# Tuning an antibody Fv against thioredoxin

The starting design was an antibody Fv modelled against thioredoxin from Pseudomonadota, with its heavy chain supplying most of the interface.

Target sequence: MDFLCDVGEADFEERVVARSHQVPVLVDIGAGWCGPCRVLTPLLERLAKEYGGAFVLANVDADENMKLAGRHKVRGFPTVIAYSRGGEIDRFHSAQTEGFLRRFIDGVIARHAAQAAGQLA

Starting design: VH: EVQLQQSGPELVKPGASVKISCKASGYTFMSYAMNWVKQSHGKSLEWIGDIFPFNGYTSYNQKFKARATLTVDKSSSTAYMELRSLTSEDSAVYYCVKIDLDTGSEDALDVWGTGTTVTVSS VL: DIVMTQSPASLAVSLGQRATISCRASKSLLKNRSNKLHWYQQKPGQPPKLLIYLASNLNSGVPVRFSGSGSGTDFTLNIHPVEEEDVATYYCQHSVEEPWTFGSGTKLEIK

A model of the two together, with the target as the first chain:
Amino acid sequence: MDFLCDVGEADFEERVVARSHQVPVLVDIGAGWCGPCRVLTPLLERLAKEYGGAFVLANVDADENMKLAGRHKVRGFPTVIAYSRGGEIDRFHSAQTEGFLRRFIDGVIARHAAQAAGQLA
Amino acid sequence: EVQLQQSGPELVKPGASVKISCKASGYTFMSYAMNWVKQSHGKSLEWIGDIFPFNGYTSYNQKFKARATLTVDKSSSTAYMELRSLTSEDSAVYYCVKIDLDTGSEDALDVWGTGTTVTVSS
Amino acid sequence: DIVMTQSPASLAVSLGQRATISCRASKSLLKNRSNKLHWYQQKPGQPPKLLIYLASNLNSGVPVRFSGSGSGTDFTLNIHPVEEEDVATYYCQHSVEEPWTFGSGTKLEIK
């Protein structure tokens, strides 16, 4: 699927940074041994399908991509980072309710769409 | 139950170093950053820095950066803070503090350790 | 560094009344739609305990008589009704940028 991918250090610039100019990218940083990650990742994958490509989900395994966790100054797992137009615009961590995730995603999509009118902080 | 058990009180001379331990239990040690906080004489609280046990990545308050070193031992779920070149102003209680990830905030100081009193004799 | 100013430095409140503690930051604590301001309670001889995170959210196990409000630079902790066990020092702390800094504390006593 064009809007659901596993991303690592080698393809992060292409599949997240560059791609975020066309569509918001949510970077899901976690680990296979992380219990809360096992709850969050399937829910994000289901929402990515439901949203039909309105955002891209990029899953990152921190054990195989330790420099990406360091680059983003991750302080805990899971951490989800929203990219738009080449940069981070928002983040959250920990497992969250579906209601929270929908509000986060909708806000990211709206901010991405609004960037032509002003600069995001 | 999350617990952070710190090493016992330290009485040290000016110019010496101290290394304080913080043994974590009741949660996945590698998944949460550990913070260190100084409390002078039961009043002032100062953030020293943090360390993420997963990758050893640290951040320091510049006030402490030249003299403090944060480390972890993943196999024993233990965090350490070493403070060098001690003066009487370093006499304080030092806490390790786990961040709260259950609320979506990576920066709330949720669970505080038992505290370690350091007394620098002068 | 962001300066956190608490007031008053101490207050005495009768049981059952309202205690109001103010925290003012030298710079906005709003980041990514959240106020990065937290409140802690420290009872004598104990470590601090997280009461309120992100300005207004009660931490698990904290009684509903504690509440937080405010945005930007001005924040308030309310305790109503005040009970005997609330005798403590209260601290605000920001986490919007490094270094994270604390207010100087407010000591609550029962009169």

Numbering is sequential along each chain, not by an antibody scheme. All structures and changes in binding were computed, not measured.

Heavy-chain CDR-H1 and CDR-H2 covered target Trp33 and Phe77. Target Arg75 formed salt bridges with heavy-chain Asp50 and light-chain Glu98 and lay against light-chain Trp100. CDR-H3 ran past target His93 and Ser94, while CDR-L1 reached target Asp90.

## Round 1: heavy-chain S31M

Heavy-chain Ser31, in CDR-H1, met target Phe77 only through a hydrogen bond between their backbones. With S31M, predicted affinity improved over the starting design, making this the running best.

Methionine kept that bond and packed against target Trp33, Cys34 and Pro36. Covering this nonpolar patch with a flexible side chain probably outweighed the loss of backbone hydrogen bonds from heavy-chain Ser105 and Glu106 to target His93.

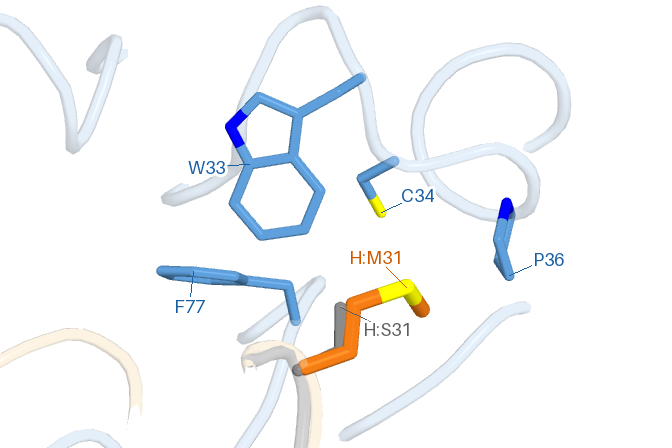
Heavy-chain S31M beside target Trp33, Cys34, Pro36 and Phe77, with the old side chain gray, the new one orange and target residues blue. In every panel, a dashed line is a polar contact in that particular model; the discussion ignores those that don't recur across predictions.

## Round 2: heavy-chain M30W/E106N

Heavy-chain Met30 rested on target Trp33, while heavy-chain Glu106 touched target Arg75 and His93 and formed a salt bridge with Arg91. Here is what M30W/E106N did: it lowered predicted affinity, and the running best stood.

Tryptophan reached nothing beyond target Trp33. Asparagine, shorter than glutamate and uncharged, lost the salt bridge and only grazed target His93. That loss is a plausible cause, although the two substitutions were not separated.

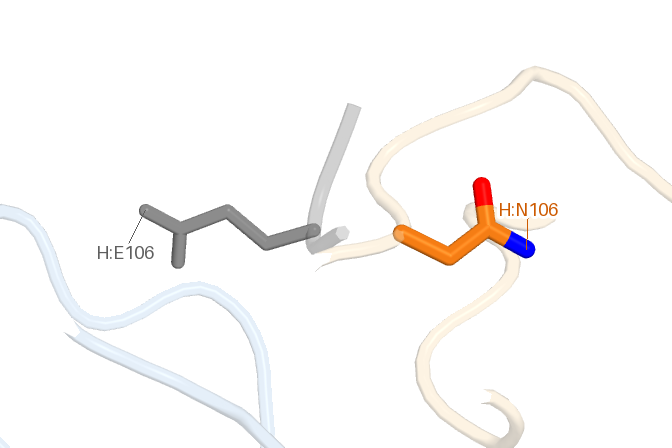
Heavy-chain E106N, with the old binder laid onto the new pose and no target residue near enough to draw.

## Round 3: heavy-chain M30K/I99L/L101F

On the heavy chain, Met30 lay against target Trp33, Ile99 touched target Arg75, and the Leu101 backbone hydrogen-bonded to target Ser94. After M30K/I99L/L101F, computed affinity for the target improved, and all three were carried forward.

Each new residue kept its predecessor's contact, and heavy-chain Met31 gained packing with target Phe77. The loops may have settled more snugly, but such similar contacts do not reveal which substitution mattered.

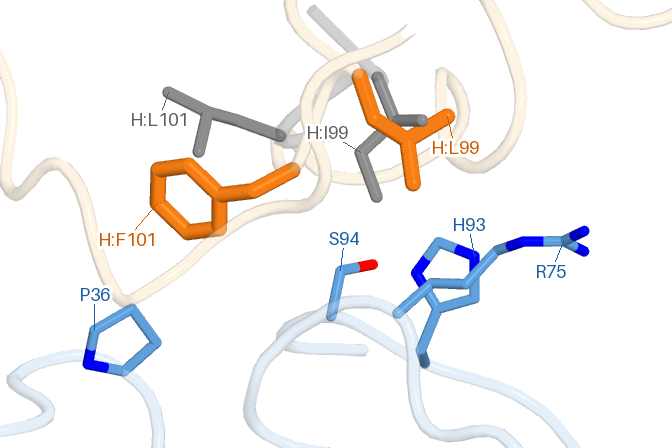
Heavy-chain L101F and I99L with target Pro36, Arg75, His93 and Ser94.

## Round 4: light-chain N32Y/S95T

Light-chain Asn32, in CDR-L1, touched and hydrogen-bonded to target Asp90, whereas light-chain Ser95, in CDR-L3, had no lasting contact. Taken as a pair, N32Y/S95T appeared to favor binding in the prediction and joined the running best.

Tyrosine lay across target Glu88, Ile89 and Asp90 and hydrogen-bonded to Glu88. A ring tipped with a hydroxyl suits a strand that mixes acidic and nonpolar groups. Threonine also lacked a lasting contact, so tyrosine is the likelier contributor, though it was not tested alone.

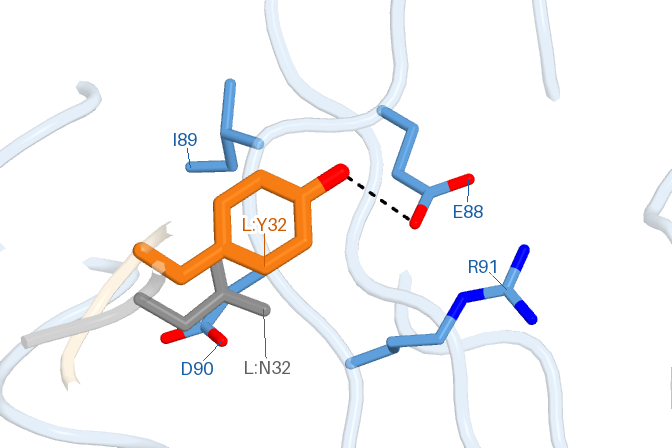
Light-chain N32Y with target Glu88, Ile89, Asp90 and Arg91, the old binder laid onto the new pose.

## Round 5: heavy-chain T103D/D107E

In CDR-H3, heavy-chain Thr103 had no stable target partner, and heavy-chain Asp107 only brushed target His93. Carrying T103D/D107E, the binder formed a predicted interaction that roughly matched that of the running best, and neither substitution was kept.

The new aspartate found no partner, and the glutamate still only brushed target His93. Both acids probably stayed too peripheral to matter here.

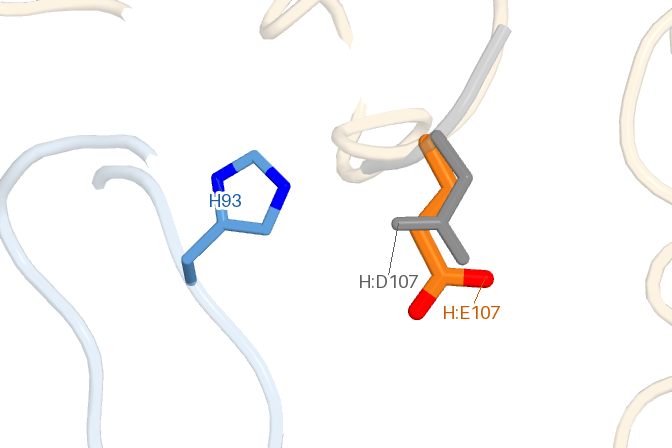
Heavy-chain D107E beside target His93.

## Round 6: heavy-chain M31F/E106Y and light-chain Y32W

Heavy-chain Met31 covered target Trp33, Cys34, Pro36 and Phe77, heavy-chain Glu106 leaned on target His93, and light-chain Tyr32 spanned target Glu88 to Asp90. With all three replaced, the binder was predicted to bind far more weakly than the running best and was dropped.

Phenylalanine reached target Ala31 but left Pro36, while heavy-chain Lys30 and Phe54 both came off target Trp33. The rigid ring may have disturbed its neighbors. The new tyrosine hardly reached target His93, and tryptophan kept the strand packing without the hydrogen bond to target Glu88. Any of these could have contributed.

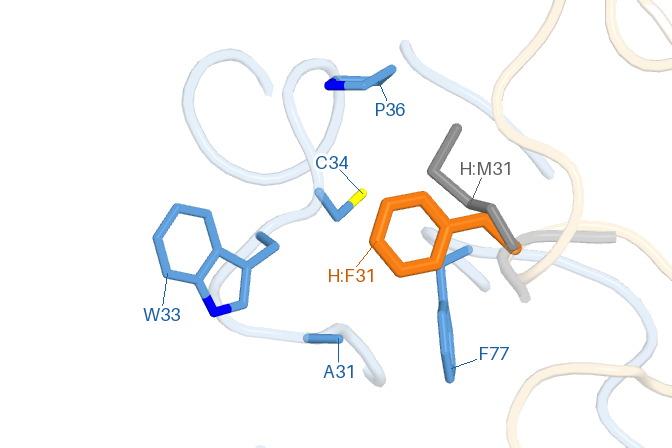
Heavy-chain M31F with target Ala31, Trp33, Cys34, Pro36 and Phe77.

## Round 7: heavy-chain D100S/T103D/D107E

Heavy-chain Asp100 and Thr103 had no persistent contacts at this stage, and heavy-chain Asp107 skimmed target His93. With D100S/T103D/D107E, predicted affinity stayed about level with the running best, which remained in place.

The glutamate now hydrogen-bonded to target His93, while the other two positions remained unengaged. A surface hydrogen bond competes with water, which may explain why it added so little.

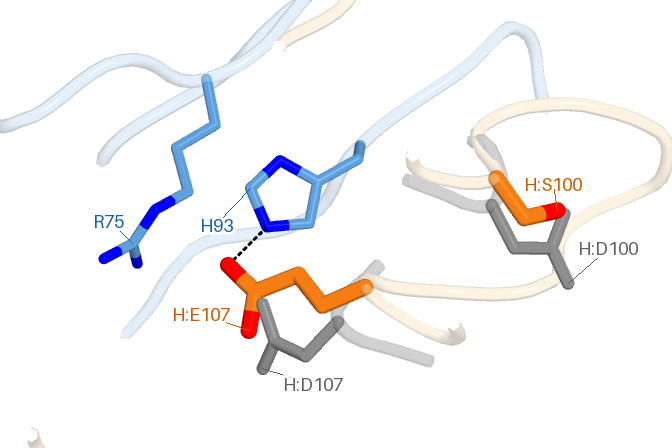
Heavy-chain D107E and D100S with target Arg75 and His93.

## Round 8: heavy-chain T103D and light-chain S34N/E98D

Light-chain Glu98, in CDR-L3, formed salt bridges with target Lys73 and Arg75. Heavy-chain Thr103 and light-chain Ser34 had no consistent partners. The three substitutions left modelled affinity essentially unchanged and were not adopted.

Light-chain Asp98 preserved both bridges, suggesting that either length of acid could reach this basic loop. Heavy-chain Asp103 just grazed target Ser94 and Gln96, and light-chain Asn34 gained no steady contact.

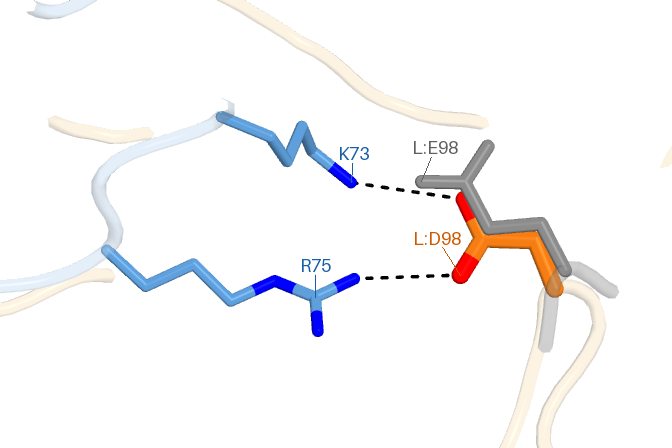
Light-chain E98D with target Lys73 and Arg75.

## Round 9: heavy-chain D107E

Heavy-chain Asp107, at the fringe of target His93, was the only residue changed. After D107E, predicted affinity for the target was about the same, and the running best stood.

The glutamate made no stable contact. An extra methylene was apparently not enough to help in this version of the loop.

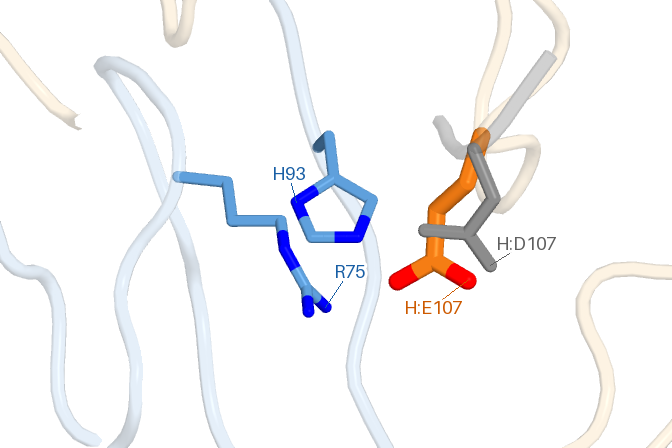
Heavy-chain D107E with target Arg75 and His93.

## Round 10: heavy-chain F52Y/S59G and light-chain E98D

In CDR-H2, heavy-chain Phe52 lay along target Val74, Arg75, Gly76 and Phe77, and heavy-chain Ser59 brushed target Arg75. Light-chain Glu98 bridged target Lys73 and Arg75. Taken together, the substitutions were predicted to disfavor binding strongly and were discarded.

Tyrosine lost target Gly76 and Phe77, glycine had no steady contact, and aspartate kept both bridges. Since E98D was tolerated in round 8, suspicion falls on the heavy-chain pair. The added hydroxyl may have fitted poorly against a close-packed surface, or glycine may have loosened the loop.

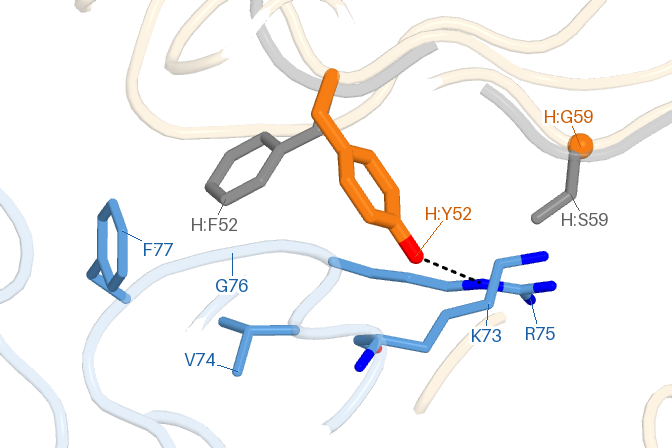
Heavy-chain F52Y and S59G with target Lys73, Val74, Arg75, Gly76 and Phe77.

## Round 11: heavy-chain D107E/A108I and light-chain E98D

Heavy-chain Asp107 skimmed target His93, its neighbor Ala108 had no lasting contact, and light-chain Glu98 paired with target Lys73 and Arg75. Carrying these three substitutions, the binder formed a stronger predicted interaction than the running best and replaced it.

Heavy-chain Glu107 now packed against target Arg75 and His93 and formed a salt bridge with Arg75, while light-chain Asp98 kept its bridges. Heavy-chain Ser105 gained a backbone hydrogen bond with target His93, a hydrogen bond to Gln96 and packing against Phe100, although heavy-chain Glu106 lost its packing with target His93.

D107E alone had been neutral, as had a set containing E98D. Isoleucine, despite making no steady contact, may therefore have reshaped CDR-H3 so that its neighbors could engage. The evidence supports only the combination.

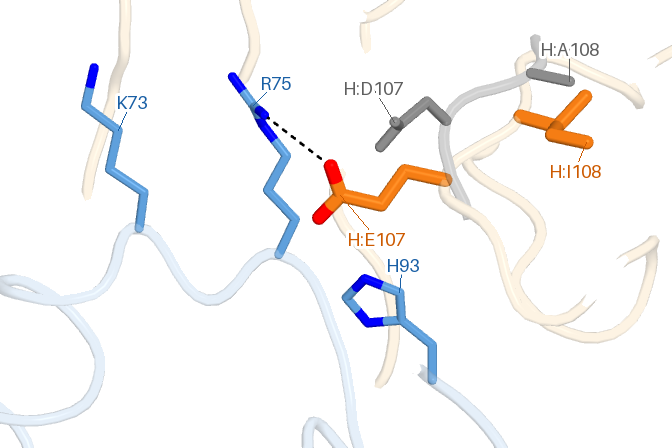
Heavy-chain D107E and A108I with target Lys73, Arg75 and His93.

## Round 12: heavy-chain Y57F/F101M

Heavy-chain Tyr57 rested on target Gly70, and heavy-chain Phe101 by now lay against target Gly76, Phe77 and His93. With Y57F/F101M, the binder was expected to bind about as strongly as the running best, and the pair was not kept.

The new phenylalanine touched target Lys73 instead of Gly70, and methionine exchanged target Phe77 for Arg75. These look like roughly even trades in packing.

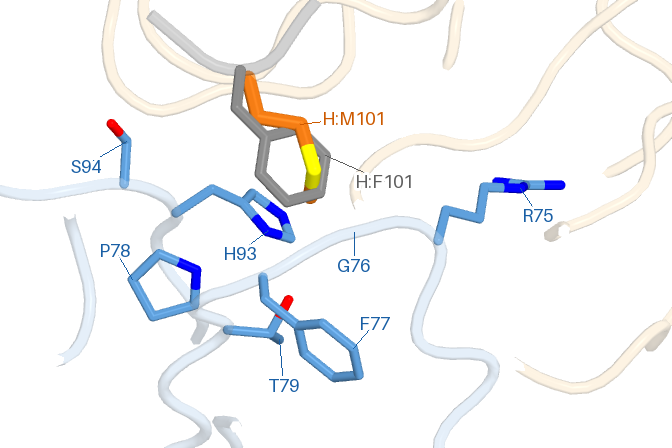
Heavy-chain F101M with target residues including Arg75, Gly76, Phe77 and His93.

## Round 13: heavy-chain Y57F/E106D and light-chain Y32N

Heavy-chain Tyr57 touched target Gly70, heavy-chain Glu106 grazed target His93, and light-chain Tyr32 covered target Glu88 to Asp90. With these substitutions, predicted affinity diminished versus the running best, and the set was dropped.

Both heavy-chain replacements kept the earlier contacts, though neighboring Glu107 lost its packing with target Arg75. Asparagine touched only target Asp90, giving up Glu88 and Ile89. This mirrors round 4 and again suggests that the tyrosine was useful.

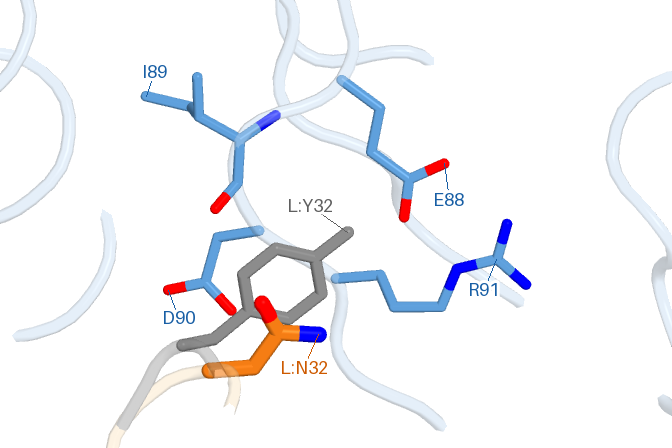
Light-chain Y32N with target Glu88, Ile89, Asp90 and Arg91.

## Round 14: heavy-chain D50Y/F101I and light-chain R33W

Heavy-chain Asp50 formed a salt bridge with target Arg75, and heavy-chain Phe101 touched target Gly76, Phe77 and His93. Light-chain Arg33 paired with target Asp90, lay against Phe104 and hydrogen-bonded to the Arg91 backbone. Replacing all three lowered computed affinity, so the running best stood.

Isoleucine kept phenylalanine's partners. Tyrosine still touched target Arg75 but could not pair with its charge, and tryptophan reached only target Arg111. Other contacts shifted too, with heavy-chain Thr28 leaving target Trp33, but the lost salt bridges seem the likeliest cause.

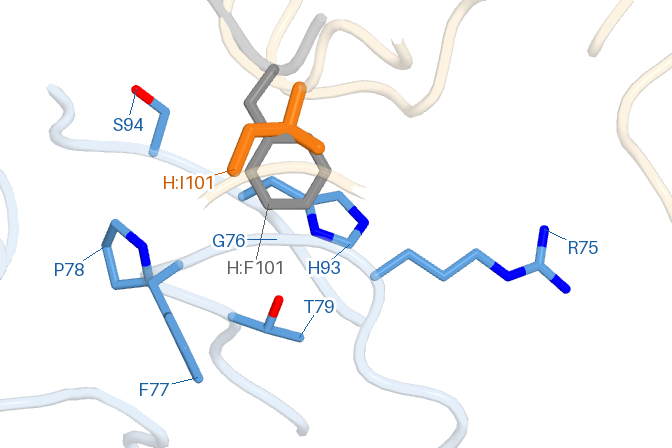
Heavy-chain F101I with target residues including Gly76, Phe77 and His93.

## The final design and what the predictions favor

The best design came from round 11 and was predicted to bind far better than the start, with a confidently modelled interface. It carried heavy-chain M30K/S31M/I99L/L101F/D107E/A108I and light-chain N32Y/S95T/E98D.

Final design: VH: EVQLQQSGPELVKPGASVKISCKASGYTFKMYAMNWVKQSHGKSLEWIGDIFPFNGYTSYNQKFKARATLTVDKSSSTAYMELRSLTSEDSAVYYCVKLDFDTGSEEILDVWGTGTTVTVSS VL: DIVMTQSPASLAVSLGQRATISCRASKSLLKYRSNKLHWYQQKPGQPPKLLIYLASNLNSGVPVRFSGSGSGTDFTLNIHPVEEEDVATYYCQHTVEDPWTFGSGTKLEIK

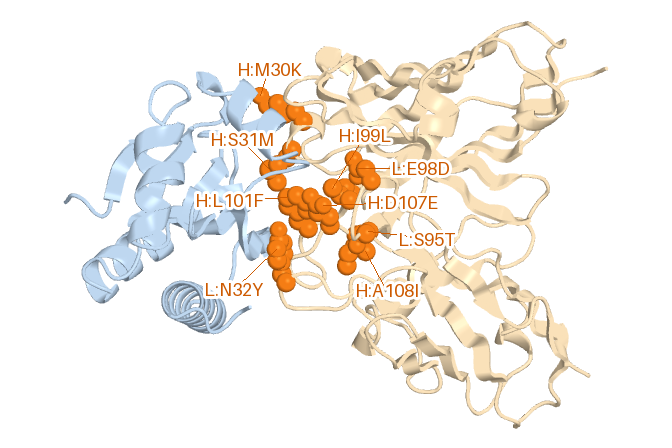
The final complex, with the target pale blue, the binder pale orange and side chains that differ from the start as orange spheres.

Around target Trp33, Pro36 and Phe77, the predictions favor well-fitted nonpolar side chains: flexible heavy-chain Met31, the only gain traced to a single substitution, alongside heavy-chain Phe52 and Phe54. Heavy-chain position 101 appears to accept phenylalanine or methionine.

Around target Arg75, they favor acids at heavy-chain 50 and light-chain 98, with packing from heavy-chain Leu99 and light-chain Trp100. Heavy-chain Glu107 joined this cluster when introduced with heavy-chain Ile108 and light-chain Asp98. Along target Glu88 to Asp90, they favor light-chain Tyr32 for packing and hydrogen bonding, and light-chain Arg33 for its opposite charge.

The cautions all come from combined substitutions. The predictions argue against bulkier rings at heavy-chain 31 or light-chain 32, shrinking light-chain Tyr32, pairing heavy-chain F52Y with S59G, and replacing heavy-chain Glu106. They also disfavor trading salt-bridging residues for aromatics.